# Mutating an antibody Fv against 6-carboxy-5,6,7,8-tetrahydropterin synthase

The starting design was an antibody Fv directed at 6-carboxy-5,6,7,8-tetrahydropterin synthase from a Deltaproteobacteria bacterium. Every structure and every effect on binding described here was computed, and none was measured.

Target sequence, possibly a single domain of the enzyme: MIWLTVRFSFEAAHERPEGPQRCRNLHGHGYKLFVTVGGDGGDPLEPDGVRRIVEAHVLRALHNRNLNEILPDVSLEGVTRWIWGRLRGKIPCLWEIRLFETPDVCIAYRGEGDGGNPTAGLTPPAPTIPSTPQG

Starting heavy and light variable domains: VH: EVQLQQSGPELVKPGASVKMSCKASGYTDDDLYIHWVKQKPGQGLEWIGFIDVPVGGAKYNEKFKGKATLTSDKSSSTAYMELSSLTSKDSAVYYCARTRRPLSEDSYWGQGTTLTVSS VL: DVLMTQTPLSLPVSLGDQASISCRSSQSLVNSGGDNSLEWYLQKPGQSPKLLIYKASNRESGVPDRFSGSGSGTDFTLKISRVEAEDLGVYYCFQGLRGRATFGGGTKLEIK

Predicted structure:
């Protein structure tokens, strides 16, 4: 099975009233988003097709915005689930997204759709290099 | 074209609970945020809260915390509102509405559900 | 929460008159994208509210050009250049900035 991963960056601000004290005021992050599609058994999009869809349906909405104006849950998990919901059904063979709020912390999500806090989706069997996005 | 179909009128006794529904159809994207709005006879519109139907996340007007509970069923594109401990002050028409957002450029309101609480 | 104040509460007019309705918010409605998050709705008797104006000045599709919205920040105005019978009803301003929403108290447009 072959996977394609396309990387995106966006800047956004949020405030988290129920988070740690230092996160309760408006502050910004440079998010890194990795979108992985499985290329086997279908008509997978080319990298430019994935780029067009993510730019049109995610980045246009979030880049340079206050996320509290867009999302009900502005935590890293909330943003990740929202991005998945925007992309599912638009990107053929969507396998996984990874979202970094800082260089050291990410959430990986594969669309389990469960309520509560299920185990995060597993990385695809074929490895990508997820630890430091190329700038 | 977007349509929001609400459940039928309810006649209930004080102290009971009621759950009403709002089913969305005809929309072309996955951004389905549903507001709930109260209107007592001859009065203005009062916002109750909203729910992100695919995700289940909700926000409430403080006045309605403890009175209203918003839930959703993503597979049927349906939003629900439960009102508890009903009194005559809860008698009203309740609307569900989709409003314009950066990601969804439609505005559409349900037909309203009339709730009558009578002793 | 954001307080939305509409004036007047009642606006009697003759058909063909110009009408003007004011909405003032307790906080700026300018969002992070630079748009005014202010909408105007009309509710005709026995009907659900319908959107007229979004982003303070943009007409919704199908809304006659006799309706215009203006203003920014905290002060907004809806104008109807020539009132017709189908324009009668209650007008509401609305804000939904950052998810928490507020309606104005309403302005009843009615025939003298």
């Amino acid at each position: 099975m072959i996977w394609l991963t396309v990387r995106f960056s966006f800047e956004a601000a949020h405030e988290r009233p129920e988070g740690p004290q230092r996160c309760r005021n408006l502050h910004g992050h440079g998010y890194k988003l990795f979108v992985t599609v499985g290329g086997d058994g279908g008509d997978p999009l080319e990298p430019d097709g994935v780029r067009r869809i993510v730019e049109a349906h995610v980045l246009r909405a979030l880049h340079n915005r206050n996320l509290n104006e867009i999302l009900p849950d502005v935590s890293l998990e909330g943003v990740t689930r929202w991005i998945w919901g925007r992309l599912r059904g638009k990107i053929p063979c969507l396998w996984e997204i990874r979202l970094f709020e800082t260089p050291d912390v990410c959430i990986a999500y594969r669309g389990e759709g469960d309520g509560g806090n299920p185990t995060a989706g597993l990385t695809p069997p074929a490895p990508t290099i997820p630890s430091t996005p190329q700038g | 074209e977007v349509q929001l179909q609400q459940s039928g009128p309810e006649l209930v006794k004080p102290g009971a609970s009621v759950k009403m529904s709002c089913k969305a159809s005809g929309y072309t994207d996955d951004d389905l945020y549903i507001h709930w709005v109260k209107q007592k006879p001859g009065q203005g519109l009062e916002w109750i809260g909203f729910i992100d139907v695919p995700v289940g996340g909700a926000k409430y007007n403080e006045k309605f915390k403890g009175k209203a509970t918003l839930t959703s069923d993503k597979s049927s594109s349906t939003a629900y509102m439960e009102l508890s401990s009903l009194t005559s002050k809860d008698s009203a028409v309740y609307y569900c509405a989709r409003t314009r957002r950066p990601l969804s450029e439609d505005s559409y309101w349900g037909q309203g559900t009339t709730l009558t609480v009578s002793s | 929460d954001v307080l939305m104040t509409q004036t007047p509460l009642s606006l009697p007019v003759s058909l063909g008159d110009q009408a003007s309705i004011s909405c003032r918010s307790s906080q700026s409605l300018v969002n992070s994208g630079g748009d005014n998050s202010l909408e105007w709705y009309l509710q005709k008797p026995g009907q659900s509210p319908k959107l007229l104006i979004y982003k303070a000045s943009n007409r919704e599709s199908g809304v006659p050009d006799r309706f215009s919205g203006s203003g920014s920040g905290t002060d907004f105005t809806l104008k109807i250049s020539r009132v017709e019978a189908e324009d009668l009803g209650v007008y509401y301003c609305f804000q939904g900035l950052r998810g928490r929403a507020t309606f104005g108290g309403g302005t009843k447009l009615e025939i003298k």

Residues are numbered sequentially along each chain, without a standard antibody scheme. In the starting model, heavy Y33 in CDR-H1 hydrogen-bonded to target W82 and the backbone of target I70. Together with heavy F50 and K59 in CDR-H2, it also rested against target P72. In CDR-H3, heavy R101 and P102 met target I70, while heavy L103 lay against target A61 and W82. Heavy D30 formed a salt bridge with target K90, and framework residue heavy K74 sat near the like charge of target R88.

Light S32 in CDR-L1 hydrogen-bonded to target R65, E69 and the backbone of N66. In CDR-L3, light L97 and R98 touched target E69, with R98 also reaching N68. This design was the first lead, and each mutant was built on the current lead and compared with it.

Mutant 1. Heavy F50L with light N31Q was predicted to be strongly unfavorable for binding. Heavy F50 had offered target P72 an aromatic face, a good partner for a proline ring, whereas light N31 had only grazed target R65 and E69. The mutant could not be placed reliably on the target, so its contacts were unknown. Losing the aromatic ring was a plausible cause, although the longer glutamine could also have contributed.

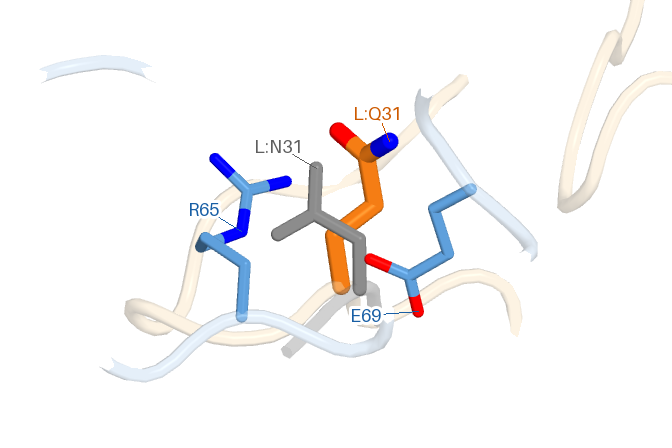
Light N31Q near target R65 and E69, with the mutant overlaid on the earlier pose, the old side chain in gray, the new one in orange and target residues in blue. Dashes in these pictures mark polar contacts in a single prediction; the text counts only contacts that most of the models share.

Mutant 2. In the heavy D29Y, Y33G and K59P mutant, the modelled interaction with the target was greatly weakened, and no dependable pose emerged. Heavy D29 had made no steady contact. Glycine at heavy 33, however, removed the side chain that linked target I70, P72 and W82, and proline at heavy 59 replaced another partner of P72 while constraining the backbone. Either change might have undermined this patch.

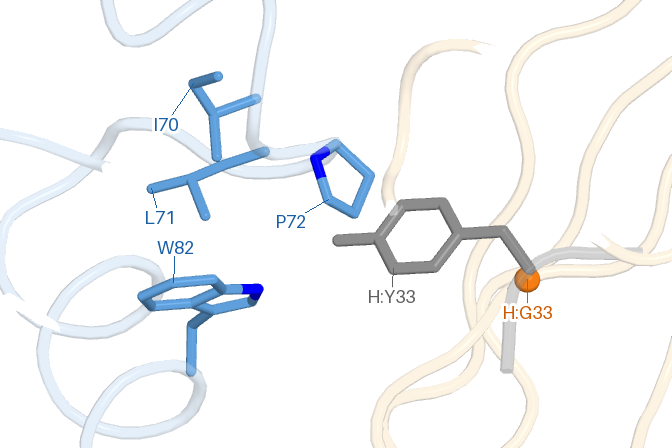
Heavy Y33G with target I70, L71, P72 and W82, the mutant overlaid on the earlier pose.

Mutant 3. For heavy Y33R and L103Y with light S32A, the predicted result was a large loss relative to the current lead. Its placement was too uncertain to reveal new contacts. Arginine lacked the aromatic ring of heavy Y33, tyrosine added bulk where heavy L103 had met target A61 and W82, and alanine removed the hydrogen-bonding hydroxyl of light S32. Their separate costs could not be told apart.

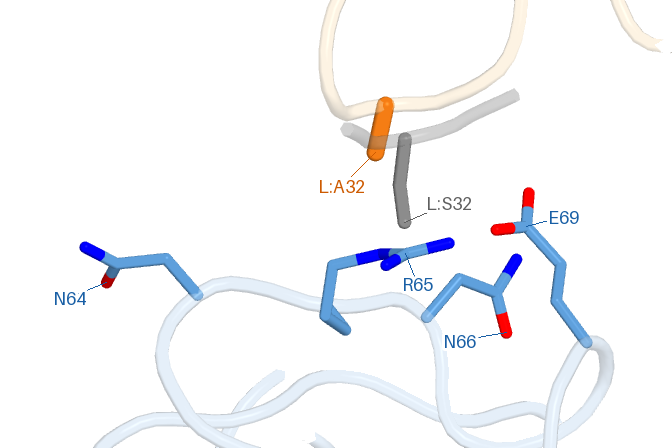
Light S32A with target N64, R65, N66 and E69, the mutant overlaid on the earlier pose.

Mutant 4. Heavy D30K and Y33P with light S32Y were computed to be unfavorable for binding, again without a trustworthy pose. Lysine reversed the charge that had paired with target K90, and proline could not supply the hydrogen bonds of heavy Y33. Tyrosine at light 32 kept a hydroxyl but held it much farther from the backbone, probably too far to stand in for serine.

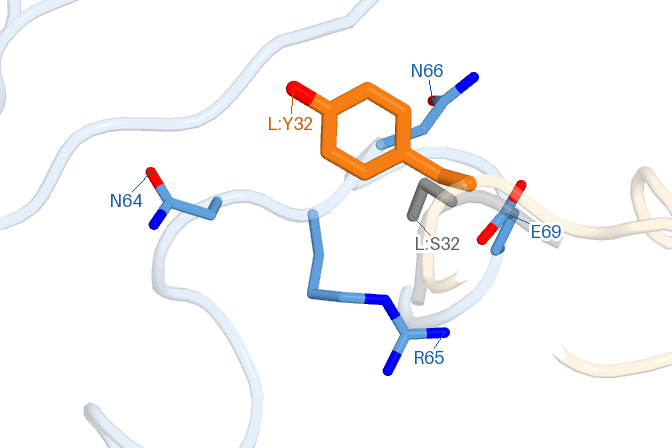
Light S32Y with target N64, R65, N66 and E69, the mutant overlaid on the earlier pose.

Mutant 5. With heavy K59Q, light S32N and light G33F, the predicted interaction was sharply weakened. The modelling did not settle on a binding position. Heavy K59 had lain against target P72, light S32 had bonded to target R65, N66 and E69, and light G33 had just brushed R65. Enlarging adjacent CDR-L1 residues may have crowded this polar patch, though the heavy mutation could not be excluded. The starting design remained the lead.

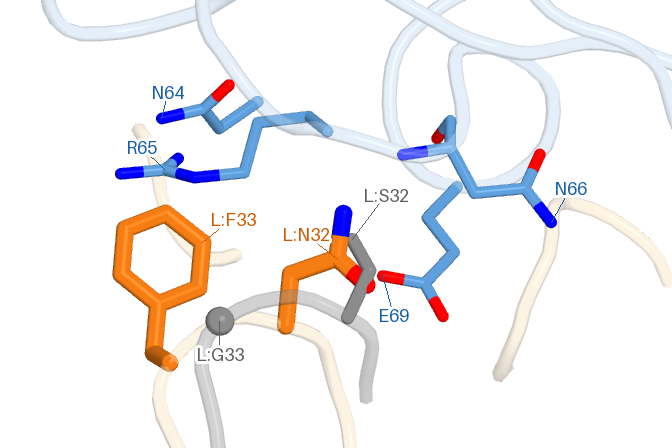
Light S32N and G33F with target N64, R65, N66 and E69.

Mutant 6. Light G33N gave a gain in predicted binding over the current lead. Where glycine had hardly reached target R65, asparagine now lay against it. A modest, neutral polar side chain plausibly suited this arginine by adding contact without repelling its charge. Elsewhere, heavy K74 no longer sat close to target R88, which may also have helped. The mutation was carried forward.

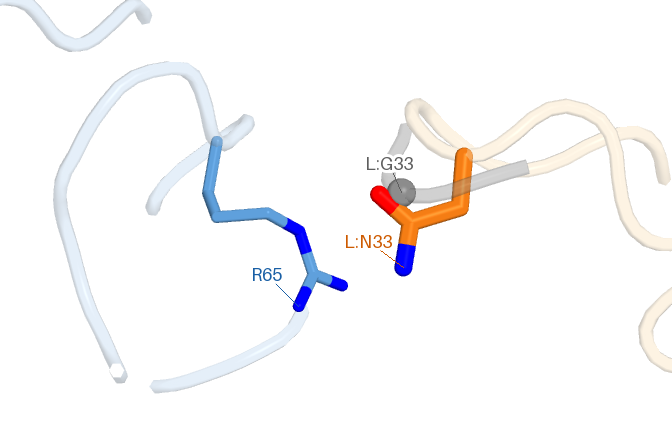
Light G33N beside target R65.

Mutant 7. Heavy L103F with light S32Q was predicted to be highly unfavorable for binding. In the lead, heavy L103 had touched target A61 and W82, and light S32 had hydrogen-bonded to target R65 and E69. Both replacements kept the general chemistry but increased the size, and no reliable complex was obtained. Limited room at one or both sites was a reasonable inference.

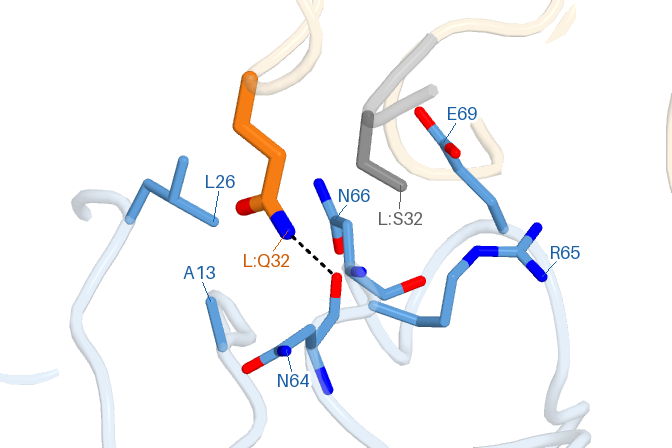
Light S32Q with target A13, L26, N64, R65, N66 and E69.

Mutant 8. In the heavy A58S and light G99L mutant, the modelled interaction was strengthened. Light G99 in CDR-L3 had only skimmed target N68, but leucine nestled against target E69, I70, L71 and P72, where a helix gave way to a loop. Heavy S58 gained just a faint touch on P72, where alanine had made no steady contact. Covering this largely nonpolar stretch with leucine was the likelier explanation, although the mutations were not tried separately. Both entered the lead.

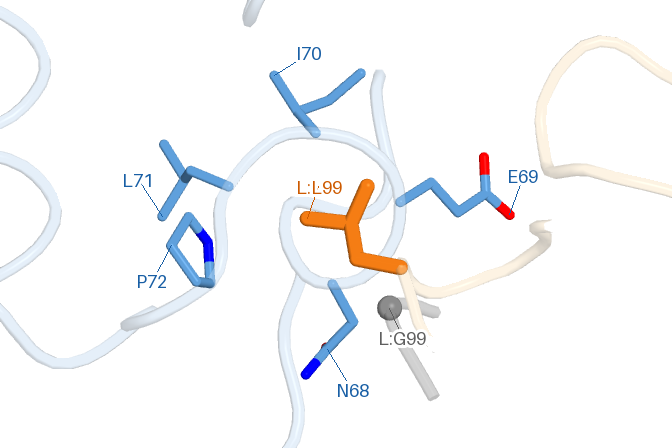
Light G99L with target N68, E69, I70, L71 and P72.

Mutant 9. For heavy L32F and R101P with light N31L, the computed result was a gain over the current lead. Light L31 lay against target E69, which asparagine had only grazed, while light L97 lost its contact there. Heavy F32 reached marginally to target R86, which leucine had not. Heavy P101 gave up the arginine's hydrogen bond to the target I70 backbone. These exchanges did not clearly explain the gain; proline may have stiffened CDR-H3, or losing a positive charge may have suited this arginine-rich surface. All three mutations were kept.

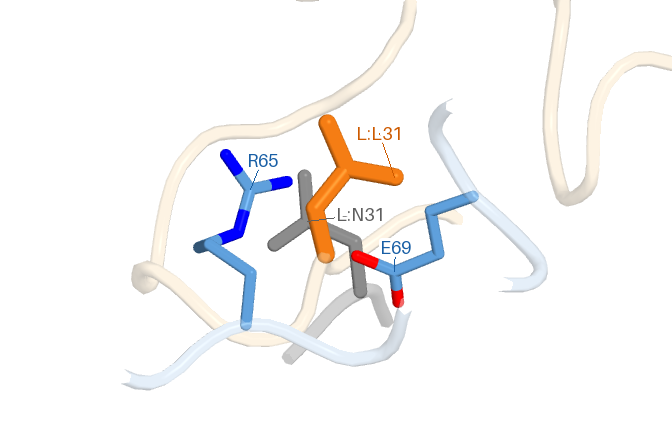
Light N31L with target R65 and E69.

Mutant 10. Heavy V55D with light S32Y was predicted to be unfavorable for binding. Heavy V55 in CDR-H2 had rested against target R81, but aspartate only brushed R81 and W82 and formed no salt bridge despite its complementary charge. Light Y32 spread over target A13, L26, N64, R65 and N66. It kept the backbone hydrogen bond to target E69 but lost the serine's other hydrogen bonds. The broader contact, even with heavy P54 newly meeting target G85, apparently did not repay these losses.

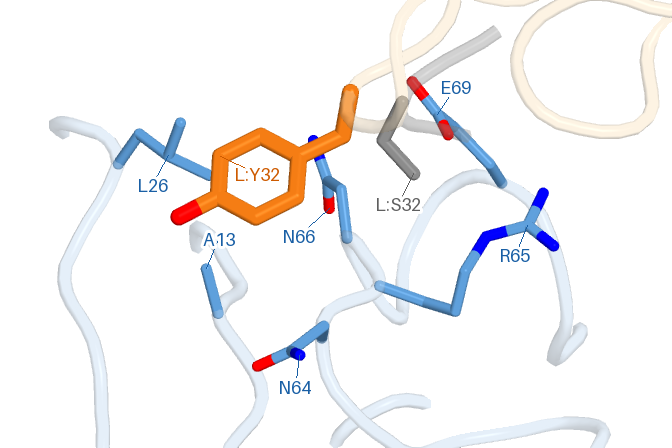
Light S32Y with target A13, L26, N64, R65, N66 and E69.

Mutant 11. In the light R98K mutant, the predicted interaction was preserved. In the lead, the arginine had formed a salt bridge with target E15 and leaned on N68. Lysine kept the bridge and lost the N68 contact, suggesting that the positive charge mattered more than the shape carrying it. With no clear advantage for lysine, the lead retained arginine.

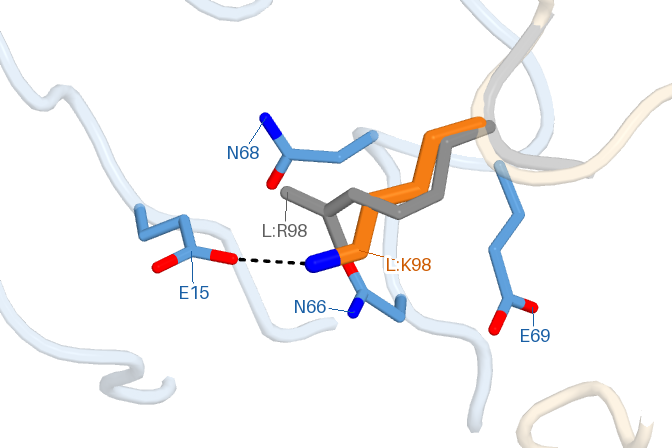
Light R98K with target E15, N66, N68 and E69.

Mutant 12. For heavy F32L with light R98P and L99N, the predicted result was a heavy loss relative to the current lead. Light P98 touched target N68, E69 and I70 but could not pair with E15. Light N99 abandoned the leucine's surface from target E69 to P72 and scarcely reached N68. Heavy L32 lost the faint contact with target R86, and light S32 no longer pressed against target N66. Losing both charge pairing and nonpolar contact in CDR-L3 probably explained much of the decline.

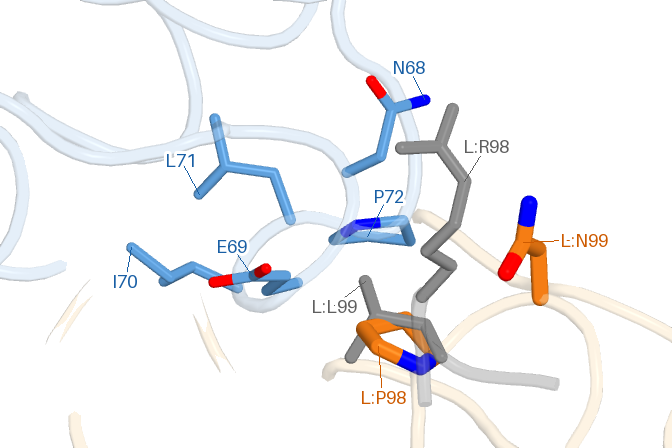
Light R98P and L99N with target N68, E69, I70, L71 and P72, the previous binder overlaid on the new pose.

Mutant 13. Heavy V55P was computed to be unfavorable for binding. Proline made no steady contact where valine had met target R81. Heavy P54 again gained target G85, while light R98 lost its contact with target N68. Both aspartate and proline at heavy 55 had thus given up close contact with R81, suggesting that valine fitted against the arginine's hydrocarbon stem, although proline could also have reshaped the loop.

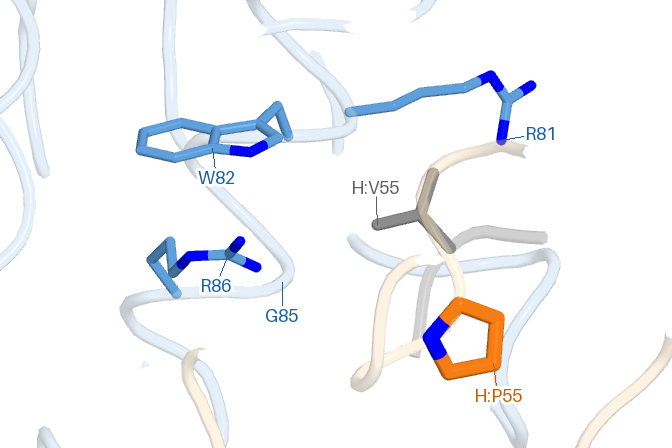
Heavy V55P with target R81, W82, G85 and R86.

Mutant 14. With heavy D31S, heavy G57A and light G96N, the modelled interaction was strengthened. Heavy D31 in CDR-H1 had made no steady contact, whereas serine lay against target R86 and hydrogen-bonded to K90. Heavy 57 still only skimmed target P72, and light 96 stayed out of steady contact. Elsewhere, heavy D30 gained a salt bridge with target R88, heavy P54 met G85, and heavy P102 met A61. Serine may have let CDR-H1 settle closer to this basic patch, but its effect was not isolated. All three mutations were carried forward.

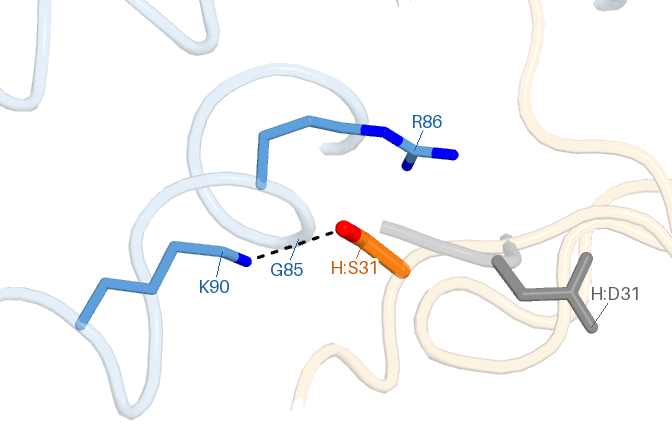
Heavy D31S with target G85, R86 and K90, the previous binder overlaid on the new pose.

Mutant 15. For heavy P54A and L103S with light R100L, the predicted result was parity with the current lead. Alanine at heavy 54 kept the contact with target G85, and neither residue at light 100 engaged the target steadily. Heavy S103 lost the leucine's contacts with target H57 and A61, while heavy D29 came against target K90 and heavy A57 against P72. These gains may have offset the loss, or the leucine may have contributed little. The lead was unchanged.

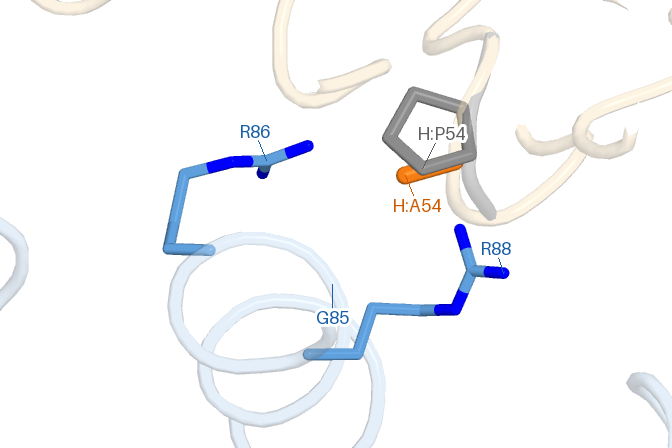
Heavy P54A with target G85, R86 and R88.

The best design overall was mutant 14, predicted to bind far better than the start and modelled with a confident interface. It carried heavy D31S, L32F, G57A, A58S and R101P, and light N31L, G33N, G96N and G99L.

Final sequences: VH: EVQLQQSGPELVKPGASVKMSCKASGYTDDSFYIHWVKQKPGQGLEWIGFIDVPVGASKYNEKFKGKATLTSDKSSSTAYMELSSLTSKDSAVYYCARTRPPLSEDSYWGQGTTLTVSS VL: DVLMTQTPLSLPVSLGDQASISCRSSQSLVLSNGDNSLEWYLQKPGQSPKLLIYKASNRESGVPDRFSGSGSGTDFTLKISRVEAEDLGVYYCFQNLRLRATFGGGTKLEIK

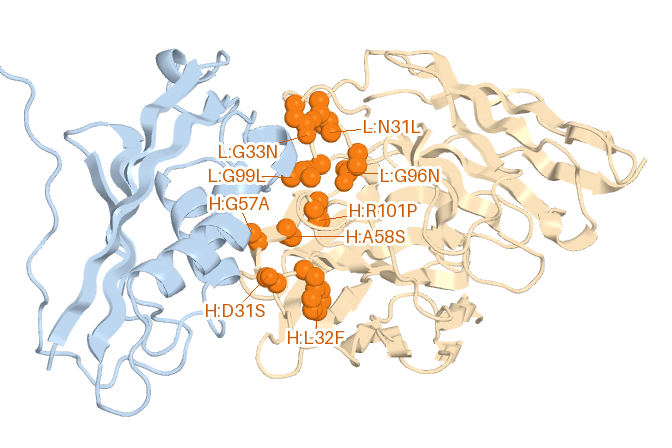
The whole final complex, with the target in pale blue, the binder in pale orange and side chains that differ from the start as orange spheres.

For this target, the predictions favored a binder that covered the stretch from target E69 to P72 with nonpolar side chains while keeping precise hydrogen bonds beside it. Leucines at light 31 and 99 and heavy F50 supplied cover, heavy Y33 bonded to target I70 and W82, and the small hydroxyl-bearing light S32 bonded to target R65, N66 and E69. Every replacement of heavy Y33 or light S32 fared worse, though always alongside other mutations. Single mutations gave the clearest guidance, favoring asparagine over glycine at light 33 and valine over proline at heavy 55, and accepting either arginine or lysine at light 98 opposite target E15.

Around the edge, the final model paired heavy D29, D30 and D52 with target K90, R88 and R86, respectively, and heavy K74 with target D114. A nearby opposite charge was not enough by itself, since neutral residues at heavy 31 and 55 made better contact than aspartate. The predictions argued against enlarging light 32, putting aromatic bulk at heavy 103, removing the ring at heavy 33 or 50, and stripping CDR-L3 of its positive charge at light 98 together with its leucine at light 99.